Substitutions in a minibinder against LptE

The target was the LPS-assembly lipoprotein LptE from Betaproteobacteria.

Target sequence: MQRRAFLVFSASSASLALASLGGCGFALRKAPNFAFTTLYSGLAESSPLGVELRRSLESTGKVKVISDARRINDAQVVLDVLQDQREKVVLSLNSSGQVREFQLRLRFVFRLRTLAGKELIPATEIALQRDISFNESAVLAKEAEESLLYRDMQSDVVQQIMRRLAAVKEL

Starting binder sequence: QDYDYDDGNTYLRVPYQKEDGKEDYISMRESDGRLSMEEIMRAMRKGRKKLSKEDYKNFLRILLRQ

Modelled complex:
Amino acid sequence: MQRRAFLVFSASSASLALASLGGCGFALRKAPNFAFTTLYSGLAESSPLGVELRRSLESTGKVKVISDARRINDAQVVLDVLQDQREKVVLSLNSSGQVREFQLRLRFVFRLRTLAGKELIPATEIALQRDISFNESAVLAKEAEESLLYRDMQSDVVQQIMRRLAAVKEL
Amino acid sequence: QDYDYDDGNTYLRVPYQKEDGKEDYISMRESDGRLSMEEIMRAMRKGRKKLSKEDYKNFLRILLRQ
């Protein structure tokens, strides 16, 4: 009577596989409802942050993003970008006076309003930072690492914007 | 408050300590990972005026690597 032990083991493996396939990414990708269906983005059409935000919103199938300022009146809500700034702060030097560490900073300030000017989200700051250090053996990779860290911070900004947009319950 | 938006630019900031003990920065605008000669010359003039001799020496090393 050993066939039932195999079935129990096989069922456990199948359950683990299904849990892996349906993992946390699927639950996060199940689109929240938005109180609006059209949004004007104050981010430039060519901005990498603006492109990523549009893609994230439109991938929900629930929000159309307008970037053309001439069509702002077609939007229910307006995302105002108040600040979008990158900083690179020198943290430390080596004994030769060369920079050993930078702190990479991204500071993004936005607001959400209706066309009539009703404030739905007040001016909100998202401030992120990452430290990057140099050593002599890794000098050639540092420009690529800096770019990767800024892209990681950018994606974090987009996700924070998405959560705050979804939290708006009524216009 | 002044919410000037300037997408695609990075500010390089070099900290220094003022005479009153407060921290301040010499800030330079990078475009495409580079400092213009105008930014370099402006930063050198400010650094010569504001920094100690030792701090100015280190500051020049930072600038010349850019």
């Amino acid at each position: 009577m050993q066939r039932r032990a195999f079935l129990v083991f096989s069922a456990s493996s199948a359950s683990l596989a299904l849990a892996s396939l349906g993992g946390c990414g699927f639950a996060l990708r199940k689109a929240p409802n938005f109180a609006f269906t059209t949004l004007y983005s104050g981010l430039a059409e060519s901005s990498p942050l603006g492109v990523e935000l549009r893609r994230s919103l439109e991938s929900t199938g629930k929000v159309k993003v307008i970037s053309d300022a001439r069509r702002i009146n077609d939007a229910q809500v307006v995302l105002d970008v108040l600040q979008d700034q990158r900083e690179k702060v020198v943290l430390s030097l080596n004994s030769s006076g060369q920079v050993r560490e930078f702190q990479l900073r991204l500071r993004f300030v936005f607001r959400l309003r209706t066309l009539a000017g009703k404030e739905l989200i007040p001016a909100t700051e998202i401030a992120l930072q990452r430290d990057i250090s140099f050593n002599e053996s890794a000098v050639l990779a540092k420009e690529a690492e800096e770019s990767l860290l800024y892209r990681d911070m950018q994606s974090d900004v987009v996700q924070q914007i998405m959560r705050r947009l979804a939290a708006v319950k009524e216009l | 408050q002044d919410y000037d938006y300037d997408d695609g630019n990075t500010y390089l900031r070099v900290p220094y300590q003022k005479e009153d003990g407060k921290e301040d920065y010499i800030s330079m605008r990078e475009s495409d990972g580079r400092l213009s000669m105008e930014e370099i010359m402006r930063a050198m003039r400010k650094g010569r005026k504001k920094l100690s001799k030792e701090d100015y020496k280190n500051f020049l090393r930072i600038l010349l690597r850019q």

All structures and binding outcomes described here were predicted by computation, not measured.

Round 1 introduced R13K/R61K. R13, in the binder's first strand, formed backbone hydrogen bonds with target K88 and V90, lay against V89 and made a salt bridge with E87. R61, in the binder's second helix, touched target S96 and G97 and hydrogen-bonded to the S96 backbone. Following these substitutions, the binder was predicted to bind more tightly, and it became the parent for further changes. K13 kept the arginine's contacts, as suits another cation, while K61 touched only target G97. No new contact explained the gain.

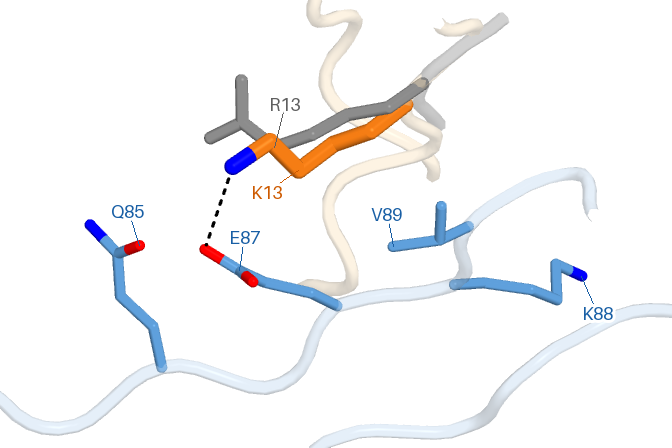
Binder R13K beside target Q85, E87, K88 and V89, with the old side chain gray, the new one orange and target residues blue. Here and below, any dashes link polar atoms that lie close in one sampled model; the description keeps to bonds found in a majority of the models.

Round 2 combined E30M/M37K/E54K. The binder's loop residue E30 had formed a salt bridge with target K88, whereas its helical M37 and E54 had no lasting contact with LptE. For this variant, predicted binding improved, and it became the parent. None of the new side chains engaged the target steadily, and binder K13 now lay near the like charge of target R105. The salt bridge was apparently dispensable, but the contacts did not account for the improvement.

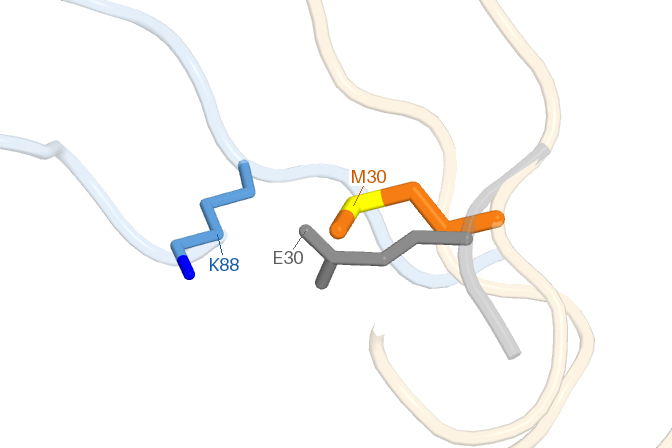
Binder E30M beside target K88.

Round 3 tested D7E/K13E/R65I. In the parent, D7 made no stable contact, K13 paired with target E87, and R65 rested on target Q98. Predicted binding by the variant trailed that of the parent, which was retained. E13 preserved the backbone hydrogen bonds but placed a negative charge beside target E87. Binder I65 lost target Q98, and binder L12 no longer packed against target F102. Repulsion at position 13 was a plausible cause, though it was not tested alone.

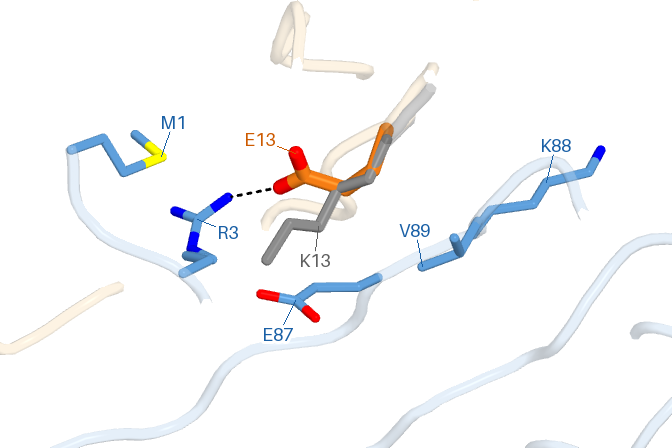
Binder K13E with target E87, K88 and V89.

Round 4 made Y5Q/V14P. The binder's loop residue Y5 lay against target V81 and D84, and its strand residue V14 grazed target V90. Following these substitutions, the binder was predicted to bind far less tightly and was set aside. It could not be placed reliably on the target. Proline lacks an amide hydrogen and restricts the backbone, so it may have distorted the binding strand, although losing the tyrosine could also have mattered.

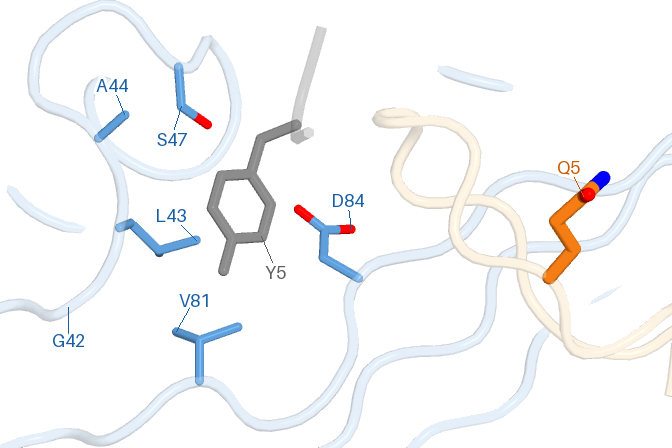
Binder Y5Q laid onto the parent's pose, near target G42, V81 and D84.

Round 5 tried T10W alone, replacing a binder loop threonine that contacted target R86 and E87. For the T10W variant, modelled binding deteriorated sharply, and the parent stayed. No dependable binding arrangement emerged. The bulky indole was perhaps hard to accommodate with the loop as it lay in this parent.

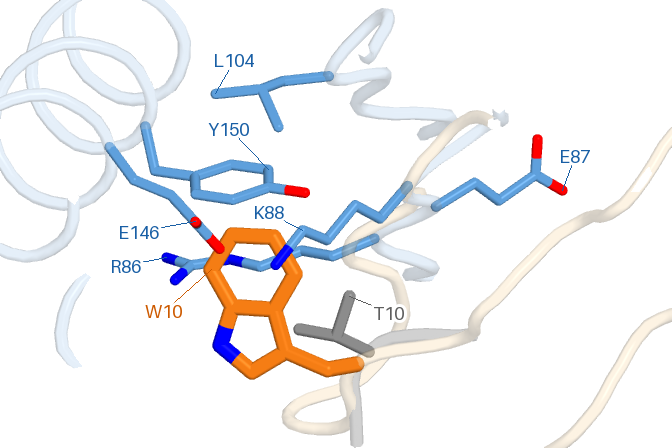
Binder T10W laid onto the parent's pose, near target R86, E87, L104 and Y150.

Round 6 paired Y5W/L12E. Binder Y5 touched target V81 and D84, while binder L12 lay against target K88 and F102. Predicted binding by this variant fell far behind that of the parent, and it was dropped. Its position on LptE was uncertain. A carboxylate would be a poor partner for the nonpolar ring of target F102, but the larger residue at binder position 5 might have contributed too.

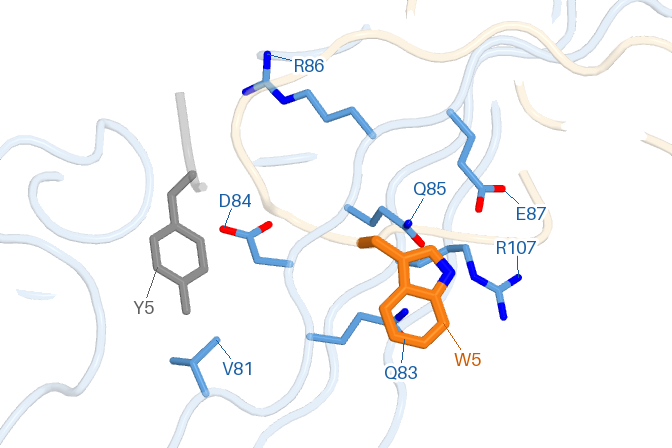
Binder Y5W laid onto the parent's pose, near target V81, D84 and R107.

Round 7 introduced D4N/K13L. Binder D4 had no regular partner, while K13 contacted target E87 and V89 and sat near R105. With these substitutions, the binder was expected to bind much less tightly, so the parent was kept. There was no trustworthy complex to inspect. Leucine cannot form the salt bridge to target E87, which, together with round 3, suggested a preference for a cation at binder position 13.

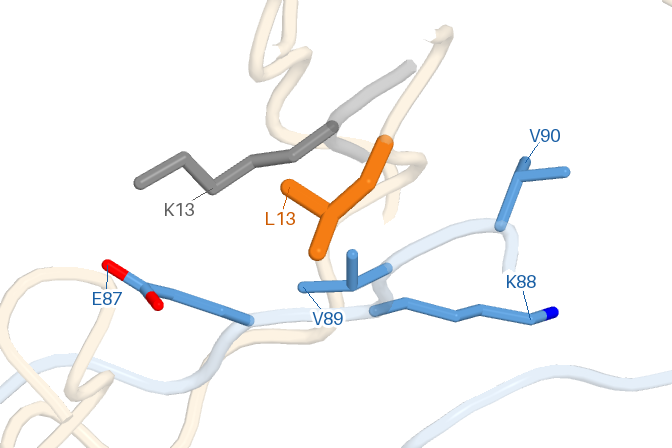
Binder K13L laid onto the parent's pose, beside target E87, K88, V89 and V90.

Round 8 shortened side chains with M28A/R65A. M28, in the binder's second strand, had no persistent target contact, and R65 touched target Q98. For this variant, computed binding improved, and both substitutions were carried forward. Neither alanine engaged LptE, but binder Q66 gained a hydrogen bond to target K88. Binder Y5 left target V81 and D84, and binder Y11 left target Q85. The smaller residues may have let the binder's C-terminus settle differently, though their effects could not be separated.

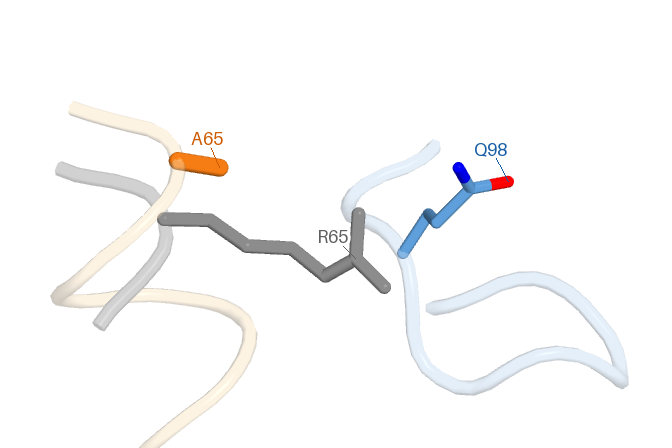
Binder R65A beside target Q98.

Round 9 tested Y5F/L12V. Binder Y5 now rested on target L82, and binder L12 only brushed target K88, V90 and F102. Predicted binding by the variant trailed that of the parent by a wide margin, and it was discarded. F5 lay against target D84, and V12 kept only a faint contact with target K88. Binder Y11 regained target Q85, but binder N58 lost target L93. Either the missing hydroxyl or the shorter reach of valine could have unsettled the fit.

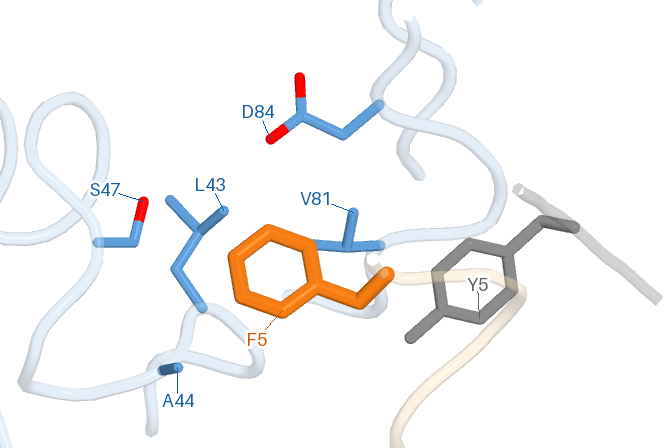
Binder Y5F near target V81 and D84, with the parent laid onto the variant's pose.

Round 10 made N9Q/Y11D. Binder N9 lightly touched target R86, and binder Y11 formed backbone hydrogen bonds with target R86 and K88. Following these substitutions, the binder was predicted to bind about as tightly as the parent, which remained in place. Q9 and D11 reproduced those contacts, although binder Y3 lost target L82. Position 11 probably tolerated such different chemistry because it bound through its main chain.

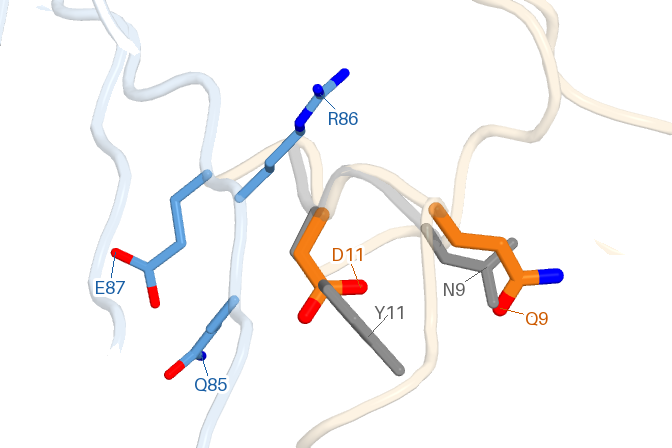
Binder Y11D and N9Q with target Q85, R86 and E87.

Round 11 introduced I62T in the binder's second helix, where isoleucine met target V90, L93 and V99. For the I62T variant, predicted binding improved, making it the parent. T62 retained only target V99, while binder N58 gained contact with target G97 and binder Y5 hydrogen-bonded to the backbone of target G42. The smaller side chain may have permitted an adjustment that outweighed the lost hydrophobic contact.

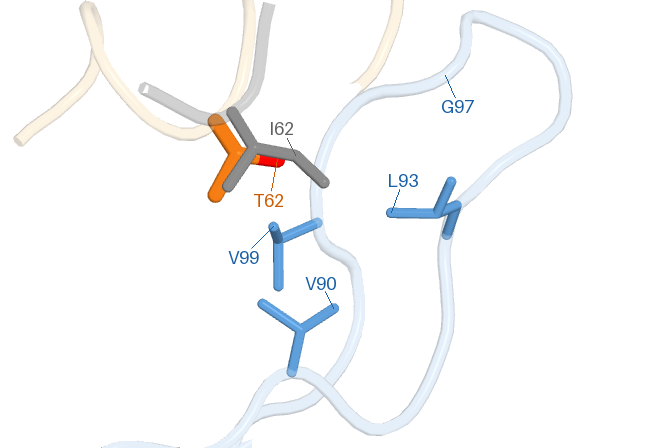
Binder I62T with target V90, L93, G97 and V99.

Round 12 combined D6R/M30D. Binder D6 touched target D84, despite their like charges, and Q85, to whose backbone it hydrogen-bonded. Binder M30 grazed target K88. Modelled binding by the variant fell far short of the parent's, and it was not kept. R6 lay on target V81 and L82, D30 made no salt bridge with target K88, and binder Y5 lost its bond to target G42. Neither seemingly complementary charge found its partner, and disturbance of the binder's N-terminal loop may explain the loss.

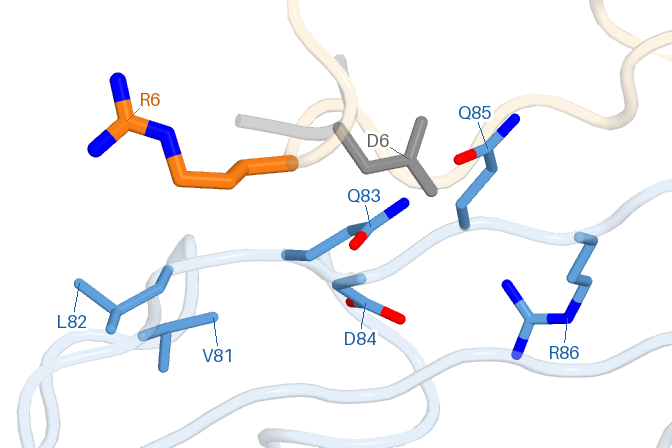
Binder D6R with target V81, L82, D84 and Q85.

Round 13 tried Y5D alone. The binder's tyrosine had contacted target V81 and hydrogen-bonded to the G42 backbone. Following Y5D, the binder was predicted to bind far less tightly, and the parent stood. D5 found no steady partner, and binder N58 lost target G97. The tyrosine apparently anchored the loop in this arrangement, a role the short aspartate could not fill.

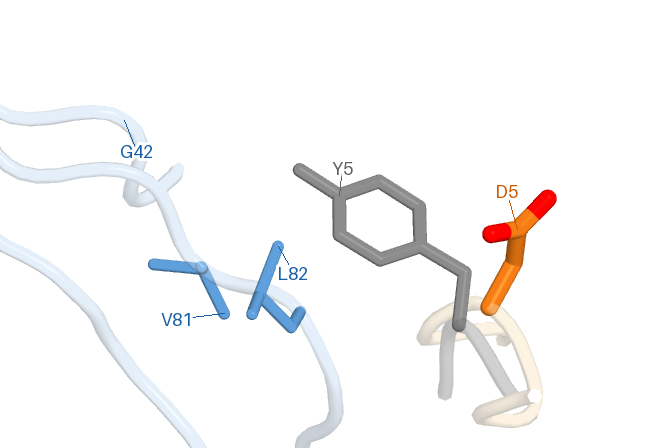
Binder Y5D with target G42, V81 and L82.

Round 14 tested Y5D/T10E/Y11F. In the parent, Y5 engaged target G42 and V81, T10 touched target R86 and E87, and Y11 paired with the target backbone at R86 and K88. For this variant, predicted binding deteriorated, and the parent was retained. The binder shifted, with D5 unengaged and E10 touching only target R86. F11 kept the backbone pairing and added target Q85. Binder N9 gained a backbone hydrogen bond with target R86, while binder Y3 lost target L82. The new contacts may have partly offset the missing Y5.

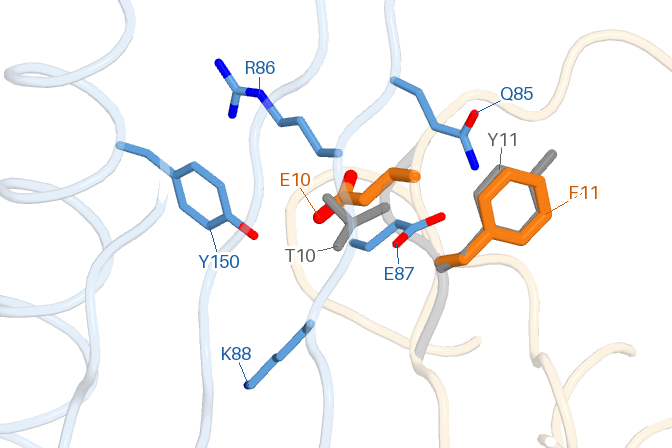
Binder Y11F and T10E with target Q85, R86, E87, K88 and Y150.

Round 15 paired Y5D/T10W, replacing the binder tyrosine that met target G42 and V81 and the threonine that met target R86 and E87. Predicted binding by this variant surpassed that of the parent, which it replaced. The binder shifted, and W10 lay against target R86, E87, L104, R105, Y150 and M153, a mix of nonpolar and long charged side chains suited to a broad indole ring. Binder D6 touched target Q83, and both D6 and G8 hydrogen-bonded to the backbone of target D84. Binder Y3 lost target L82, and D5 sat near the like charge of target E87.

Each substitution alone had greatly weakened predicted binding. Comparison with round 13 showed that tryptophan helped once D5 was present. Releasing the tyrosine anchor may have freed the loop to seat the indole, although round 5 used an earlier parent, so the intervening substitutions might also have mattered.

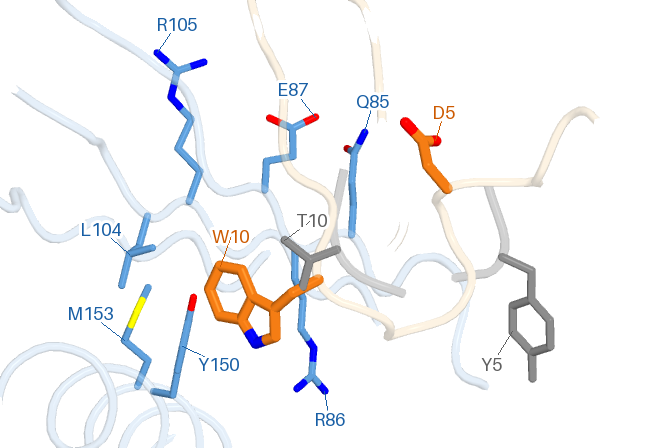
Binder T10W and Y5D with target R86, E87, L104, R105, Y150 and M153.

Round 16 made W10Y/N58D. Binder W10 occupied the patch just described, and binder N58 rested on target L93. Following these substitutions, the binder was expected to bind far less tightly, and the parent was kept. In a shifted pose, Y10 touched target R86, E87, K88 and Y150 and hydrogen-bonded to E146, but lost L104, R105 and M153. D58 only skimmed target L93 and G97. Binder N9, Y11 and K61 gained contacts, while binder D6 lost target Q83 and D84. The smaller ring probably covered the patch less well, though a new charge beside target L93 could share the blame.

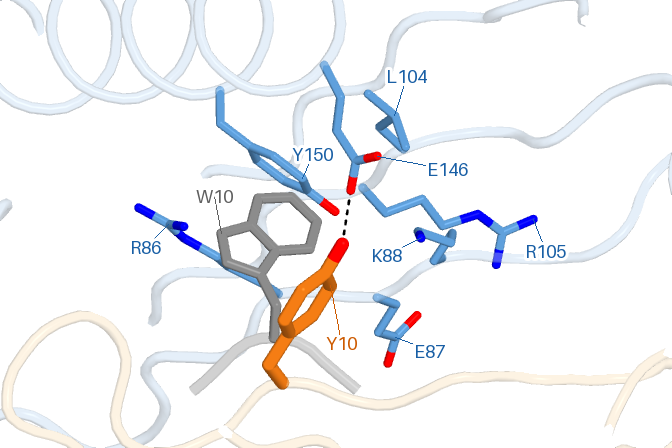
Binder W10Y with target R86, L104, R105, E146 and Y150.

The best design was that of round 15, predicted to bind far better than the starting binder and modelled with a confident interface. It carried Y5D/T10W/R13K/M28A/E30M/M37K/E54K/R61K/I62T/R65A.

Final binder sequence: QDYDDDDGNWYLKVPYQKEDGKEDYISARMSDGRLSKEEIMRAMRKGRKKLSKKDYKNFLKTLLAQ

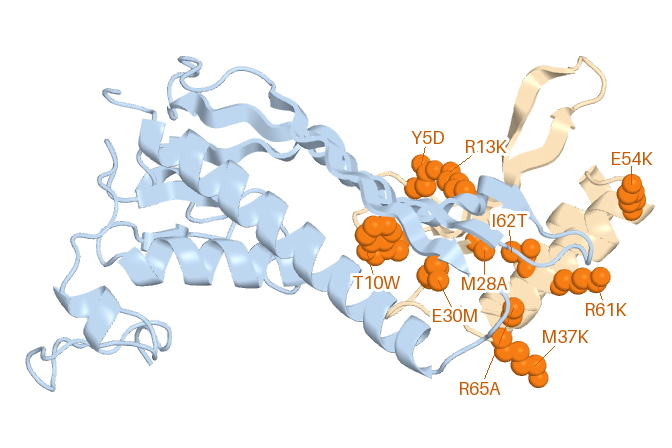
The final complex, with the target pale blue, the binder pale orange and side chains that differ from the start as orange spheres.

The predictions favored a binder that paired its backbone with the LptE strand from D84 to V90, through binder positions 8, 11 and 13. Position 11 accepted a very different side chain, whereas position 13 did best with a cation facing target E87, and position 12 with leucine. Binder P15 and Y25 covered target V90 and V89 but were never varied. In the second helix, threonine was preferred to isoleucine at position 62 against target V99, with binder N58 and K61 meeting target L93 and S96. The N-terminal loop appeared to need an aromatic anchor, either Y5 or, better, W10 accompanied by D5 and seated against target L104, Y150 and M153.

The predictions disfavored removing Y5 without supplying W10, and the one variant carrying both also fared poorly. Other changes to avoid, each seen only in combination, were glutamate or leucine at binder position 13, glutamate or valine at 12, proline at 14, arginine at 6, tyrosine in place of W10, and aspartate at 30 or 58.